Side-chain substitutions in a minibinder against a glutaredoxin domain-containing protein

The target is a glutaredoxin domain-containing protein from Chloroflexota.

Target sequence: MHDPNLYNRQPSKIVVYSVNWCPDCRRAKFFLLRRKITYLEVDIDNDPTAADFVRKLNRGDRTVPMMVFPDGSLLIEPSNDDLVRKFSSS

Starting binder sequence: GYEELFERGLELFKGHPGGATEDEFFKMLYAFDEIAFRRFGLSAKQKAIFFKELLEKEVELVKNMSDDEPFSYEDFKLILKASAAILKKILQ

This is the structural model for those sequences.
Amino acid sequence: MHDPNLYNRQPSKIVVYSVNWCPDCRRAKFFLLRRKITYLEVDIDNDPTAADFVRKLNRGDRTVPMMVFPDGSLLIEPSNDDLVRKFSSS
Amino acid sequence: GYEELFERGLELFKGHPGGATEDEFFKMLYAFDEIAFRRFGLSAKQKAIFFKELLEKEVELVKNMSDDEPFSYEDFKLILKASAAILKKILQ
């Protein structure tokens, strides 16, 4: 259920930190789901440790969506163009 | 009611006779959701339930689509019907 790396920058999968009511989070998840890209979702409204982690990475702000990649890279509030660029460099 | 909202939502697709890109599709869904949220005054909890259930329908929609396949009017109508059904359930 929990990945022990959900609170650091070394996740085993792409992790999307989100809140369930956020339209930008929905758009990012939809982008991934359509392309069959596996990810783990962390709802920071129900995970205070994850919320603290997100704030630590974003200078104190609870900005969502935040995506952390297995290589340690980070996207904060990515646009669909940002997502296309991130995944098209393979 | 819900039928009026549904019909207003369908008007959003008029500009896309050949289909909508993913970005265009999402923008139309977001515009519809905002109208619905304002009209019915959904709480943060109700919005969370709405988005969770709607995402499940959206996943079902795309499971047999290719990455570059545009969204049709029928795809949009399907998701709007799901949205209306979810709203009815939440607001009971």
């Amino acid at each position: 259920m929990h990945d022990p790396n959900l609170y650091n920058r070394q996740p085993s999968k792409i992790v999307v930190y989100s809140v369930n009511w956020c339209p930008d989070c929905r758009r990012a998840k939809f982008f991934l789901l359509r392309r069959k890209i596996t990810y783990l979702e962390v709802d920071i409204d129900n995970d205070p440790t994850a919320a603290d982690f997100v704030r630590k990475l974003n200078r104190g702000d609870r900005t969502v969506p935040m995506m952390v990649f297995p290589d340690g890279s980070l996207l904060i509030e990515p646009s669909n163009d940002d997502l296309v660029r991130k995944f098209s460099s393979s | 009611g819900y039928e009026e909202l549904f019909e207003r939502g369908l008007e959003l697709f008029k500009g896309h006779p050949g289909g909508a890109t993913e970005d265009e599709f999402f923008k139309m869904l977001y515009a519809f959701d905002e109208i619905a949220f304002r009209r019915f005054g959904l709480s943060a909890k109700q919005k969370a339930i709405f988005f969770k259930e709607l995402l499940e329908k959206e996943v079902e929609l795309v499971k047999n689509m290719s990455d570059d396949e545009p969204f049709s009017y029928e795809d949009f109508k399907l998701i709007l019907k799901a949205s209306a059904a979810i709203l009815k359930k939440i607001l009971q």

All structures and binding outcomes described here are computed predictions, and none has been measured.

1. E58K, in helix 3 of the binder, ranks lower than the starting design, which remains the template. Glu58 forms a salt bridge with target Arg26 and lies against target Phe30. Lysine would put a positive charge beside the arginine, a likely source of repulsion, although the variant cannot be placed reliably on the target.

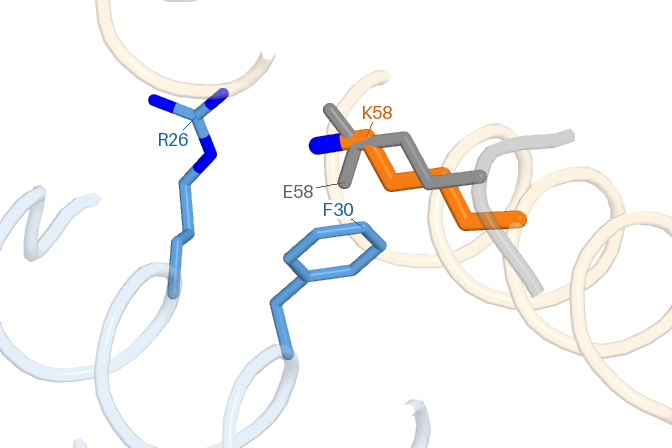
E58K beside target Arg26 and Phe30, with the old side chain in gray, the new one in orange and target residues in blue. In every panel, a dashed line is a polar contact in that particular model; only those that persist from model to model count as bonds in the text.

2. D67P, in the loop after helix 3, is predicted to be tolerated, without gain, and the template is unchanged. Aspartate and proline both make a backbone hydrogen bond to target Arg34, which may explain why the side chain matters little.

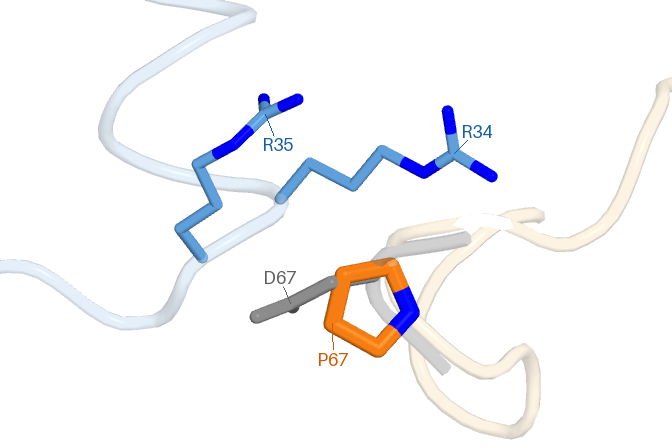
D67P with target Arg34 and Arg35.

3. L54Y, in helix 3, is computed to be unfavorable. Leu54 rests against target Arg26, and the larger tyrosine may crowd this spot. The variant's modelled placement is too uncertain to confirm that.

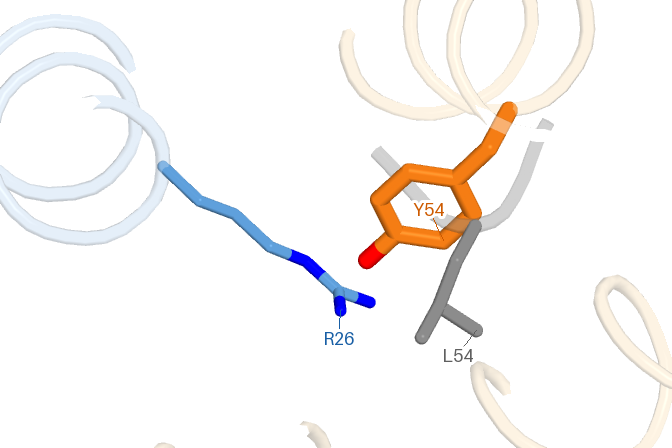
L54Y with target Arg26.

4. The loop substitution F71R scores level with the template and is not kept. Phe71 contacts target Phe30 and Arg34, whereas arginine gives up that packing and brings a like charge near Arg34. The salt bridge from binder Glu22 to target Arg35 is among the other losses, but new contacts, including those of binder Tyr30 and Glu34 with target Trp21, may compensate.

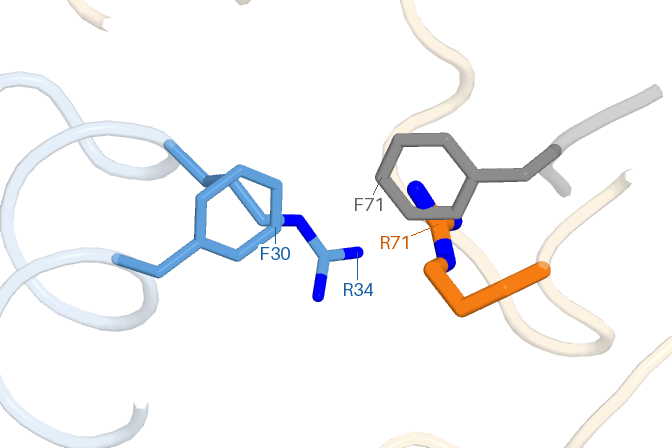
F71R with target Phe30 and Arg34.

5. L55M, in helix 3, leaves the ranking about the same. Leucine touches target Leu33, and the longer, flexible methionine reaches target Lys29 as well. Binder Glu22 and Phe37 also pick up contacts with target Phe31 and Trp21, respectively, yet these additions bring no net benefit, and leucine stays.

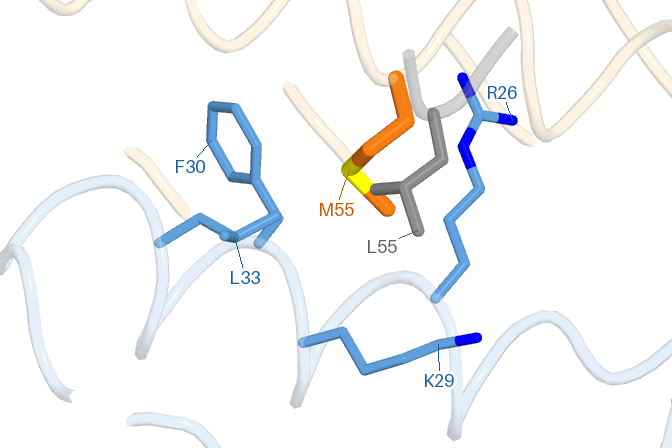
L55M with target Arg26, Lys29, Phe30 and Leu33.

6. Y2W, in helix 1, is predicted to be neutral and is not adopted. Neither aromatic ring makes a lasting contact with the target, consistent with a position outside the interface.

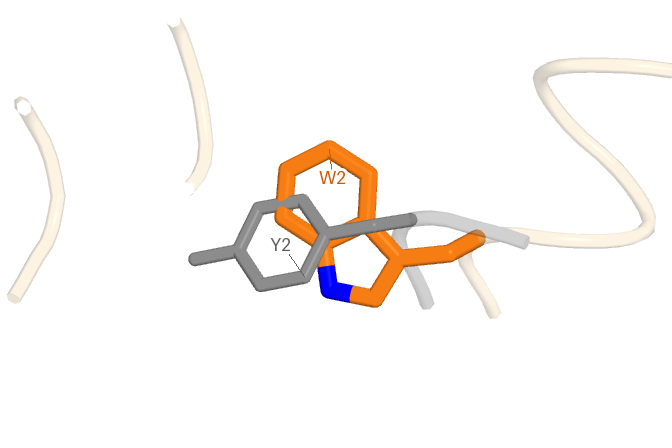
Y2W, with no target residue near enough to be drawn.

7. L29I, in helix 2, ranks alongside the template, which keeps its leucine. The two side chains are nonpolar and equal in size, and each only grazes target Arg26, so the target probably meets much the same surface.

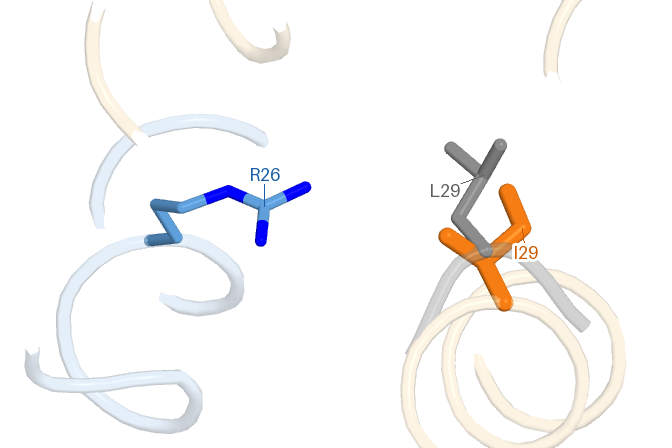
L29I with target Arg26.

8. K27D, in helix 2, is expected to enhance affinity, and this variant becomes the template. Lys27 has no stable partner on the target, but aspartate forms a salt bridge with target Arg27. Binder Asp23, one helical turn away, now pairs with the same arginine, and binder Phe51 gains contact with target Cys22. Reversing the charge appears to create an acidic site suited to the arginine.

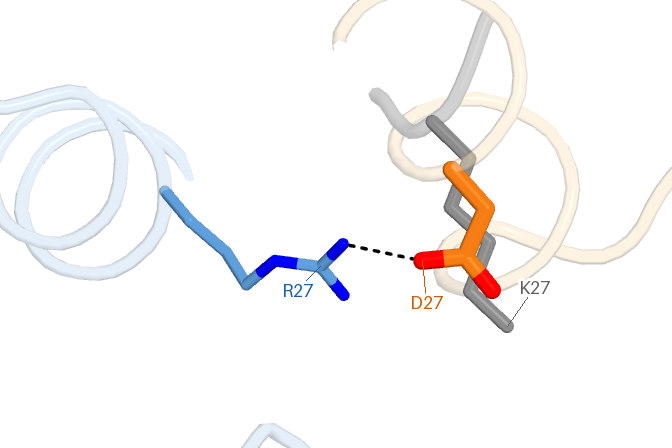
K27D with target Arg27.

9. A44R, in helix 3, scores above the template and is carried forward. Both residues contact target Trp21, but arginine can lay a long chain and a flat, positively charged group against an indole ring, which may account for the gain. A backbone hydrogen bond also appears between binder Asp23 and target Arg27.

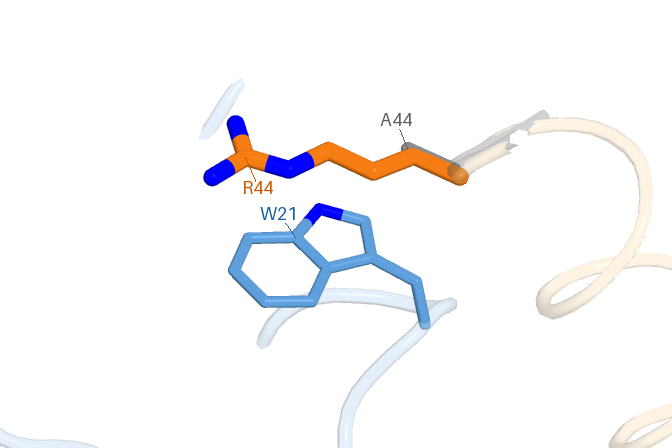
A44R with target Trp21.

10. L54V is predicted to be advantageous and joins the template. By this stage Leu54 of helix 3 only brushes target Arg26, as does valine, so the contacts do not explain the improvement. Together with the tyrosine result, it suggests that a smaller side chain fits this position better.

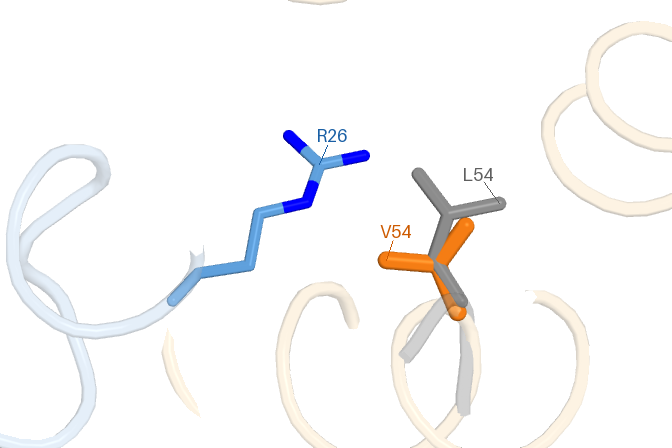
L54V with target Arg26.

11. D23L, in helix 2, is expected to reduce affinity. Leucine keeps the contact with target Asn80 and removes a like-charge approach to target Asp81, but it loses both the salt bridge and the backbone hydrogen bond to target Arg27. Those interactions appear to be worth more than the relief from repulsion.

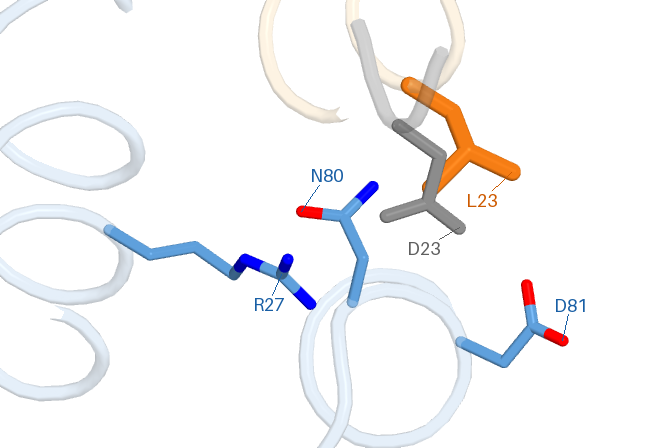
D23L with target Arg27, Asn80 and Asp81.

12. With R44W in helix 3, the variant ranks lower than the template. Tryptophan still meets target Trp21, but binder Lys47 loses its contact with that ring, and the backbone hydrogen bond between binder Asp23 and target Arg27 disappears. A bulky, rigid ring may disturb an arrangement that the flexible arginine allows.

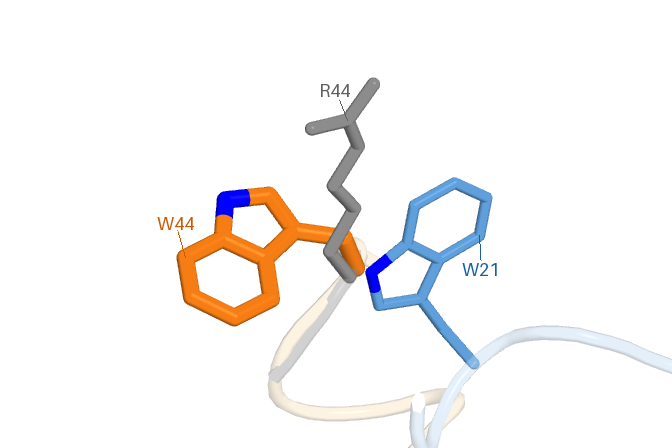
R44W with target Trp21.

13. D27E, in helix 2, is predicted to be tolerated but no better, so aspartate is retained. Glutamate preserves the salt bridge to target Arg27, and binder Tyr30 adds a hydrogen bond to target Asp24. Negative charge seems to matter more here than the exact length of the side chain.

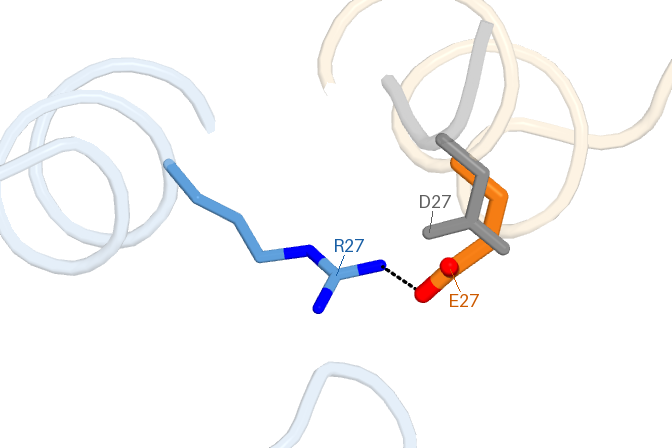
D27E with target Arg27.

14. L55V scores below the template. Leu55 of helix 3 now lies against target Lys29, Phe30 and Leu33, whereas valine scarcely reaches Leu33. Binder Val59 also loses target Leu33, and binder Asp23 loses its backbone hydrogen bond to target Arg27. Since methionine is tolerated in the earlier template, this patch probably requires more reach than valine offers.

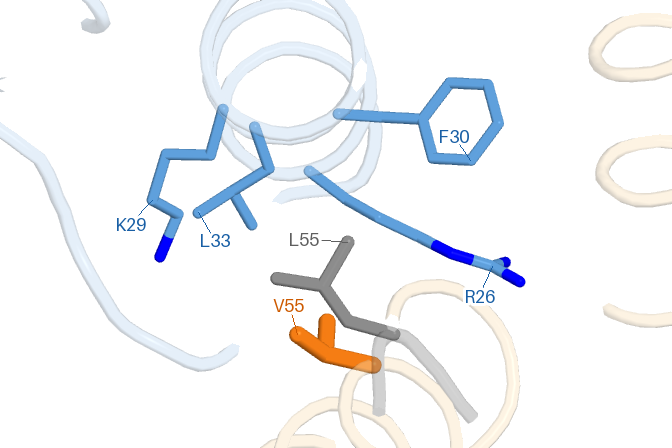
L55V with target Arg26, Lys29, Phe30 and Leu33.

15. Y30D, in helix 2, is computed to be favorable and gives the new template. Tyrosine's packing against target Pro23 is exchanged for salt bridges to both target Arg26 and Arg27. The aspartate also lies near the like charge of target Asp24, but attraction to the arginines apparently outweighs that cost.

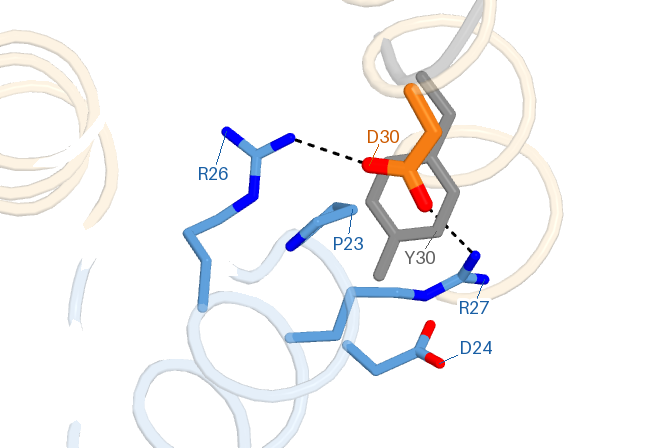
Y30D with target Pro23, Asp24, Arg26 and Arg27.

16. K47W, in helix 3, is predicted to be damaging. Either side chain contacts target Trp21, and the variant even adds a backbone hydrogen bond between binder Phe26 and target Arg27, along with packing between binder Leu55 and target Arg26. The contacts leave the decline unexplained, although, as at binder position 44, a flexible cation does better than tryptophan beside this ring.

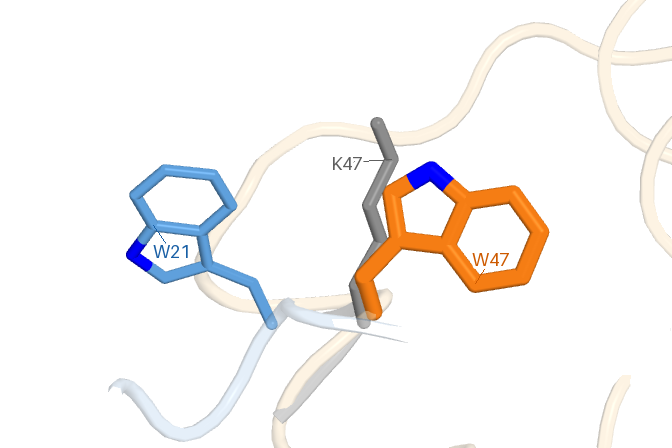
K47W with target Trp21.

17. F51T, in helix 3, ranks far lower than the template. Phe51 spans target Trp21, Cys22, Pro23 and Arg26, while the small, polar threonine retains only Trp21. Binder Arg44 also loses its contact with that tryptophan, though binder Phe37 gains one. The size of the drop suggests that the phenyl ring at position 51 is a central anchor.

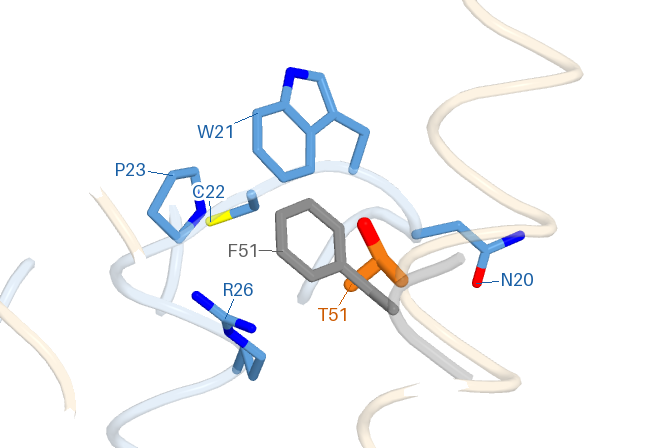
F51T with target Asn20, Trp21, Cys22, Pro23 and Arg26.

18. E58Q, in helix 3, is expected to reduce affinity, and the template stands. Glutamine has nearly the shape of glutamate and still touches target Phe30, but both the salt bridge and the packing with target Arg26 are gone. Because a neutral and a positive replacement each rank lower, the negative charge is probably what this position contributes.

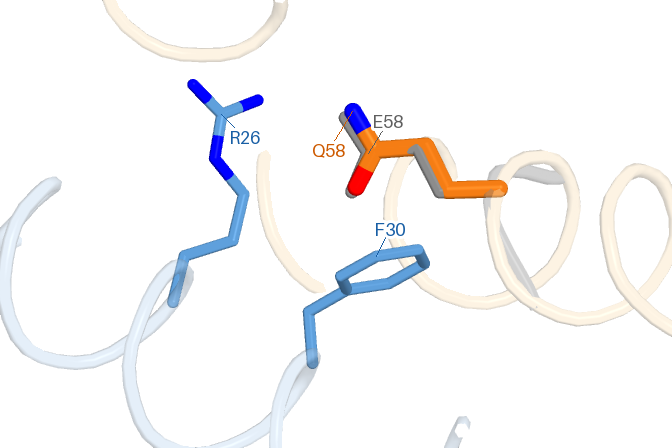
E58Q with target Arg26 and Phe30.

The best design of the series is K27D/Y30D/A44R/L54V. It ranks far above the starting design, and its interface is predicted with confidence.

Final binder sequence: GYEELFERGLELFKGHPGGATEDEFFDMLDAFDEIAFRRFGLSRKQKAIFFKEVLEKEVELVKNMSDDEPFSYEDFKLILKASAAILKKILQ

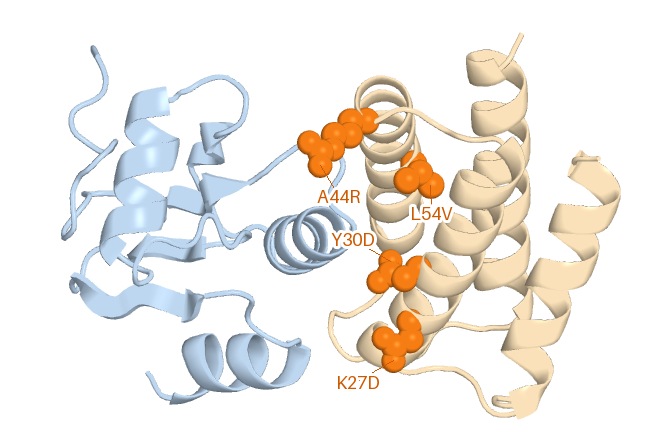
The whole final complex, with the target in pale blue, the binder in pale orange and the side chains that differ from the start as orange spheres.

Against this target, the predictions favor an acidic binder surface facing target Arg26 and Arg27. Binder Asp23 and Asp27 pair with Arg27, Asp33 and Glu58 pair with Arg26, and Asp30 bridges to both. Either aspartate or glutamate serves at binder position 27. Nearby, binder Glu22 pairs with target Arg34 and Arg35, and the binder loop holds Arg34 through backbone hydrogen bonds at Ser66, Asp67 and Glu69. The roles of binder Glu22 and Asp33 rest on modelled contacts alone, since no variant alters them.

For packing, the predictions favor a broad aromatic side chain at binder position 51, a nonpolar one with the reach of leucine or methionine at 55, and a compact valine at 54. Beside target Trp21 they prefer long, positively charged side chains, namely binder Arg44 and Lys47. They disfavor loss of the acid at binder position 23 or 58, tryptophan at 44 or 47, tyrosine at 54, valine at 55 and, most of all, threonine in place of the ring at 51.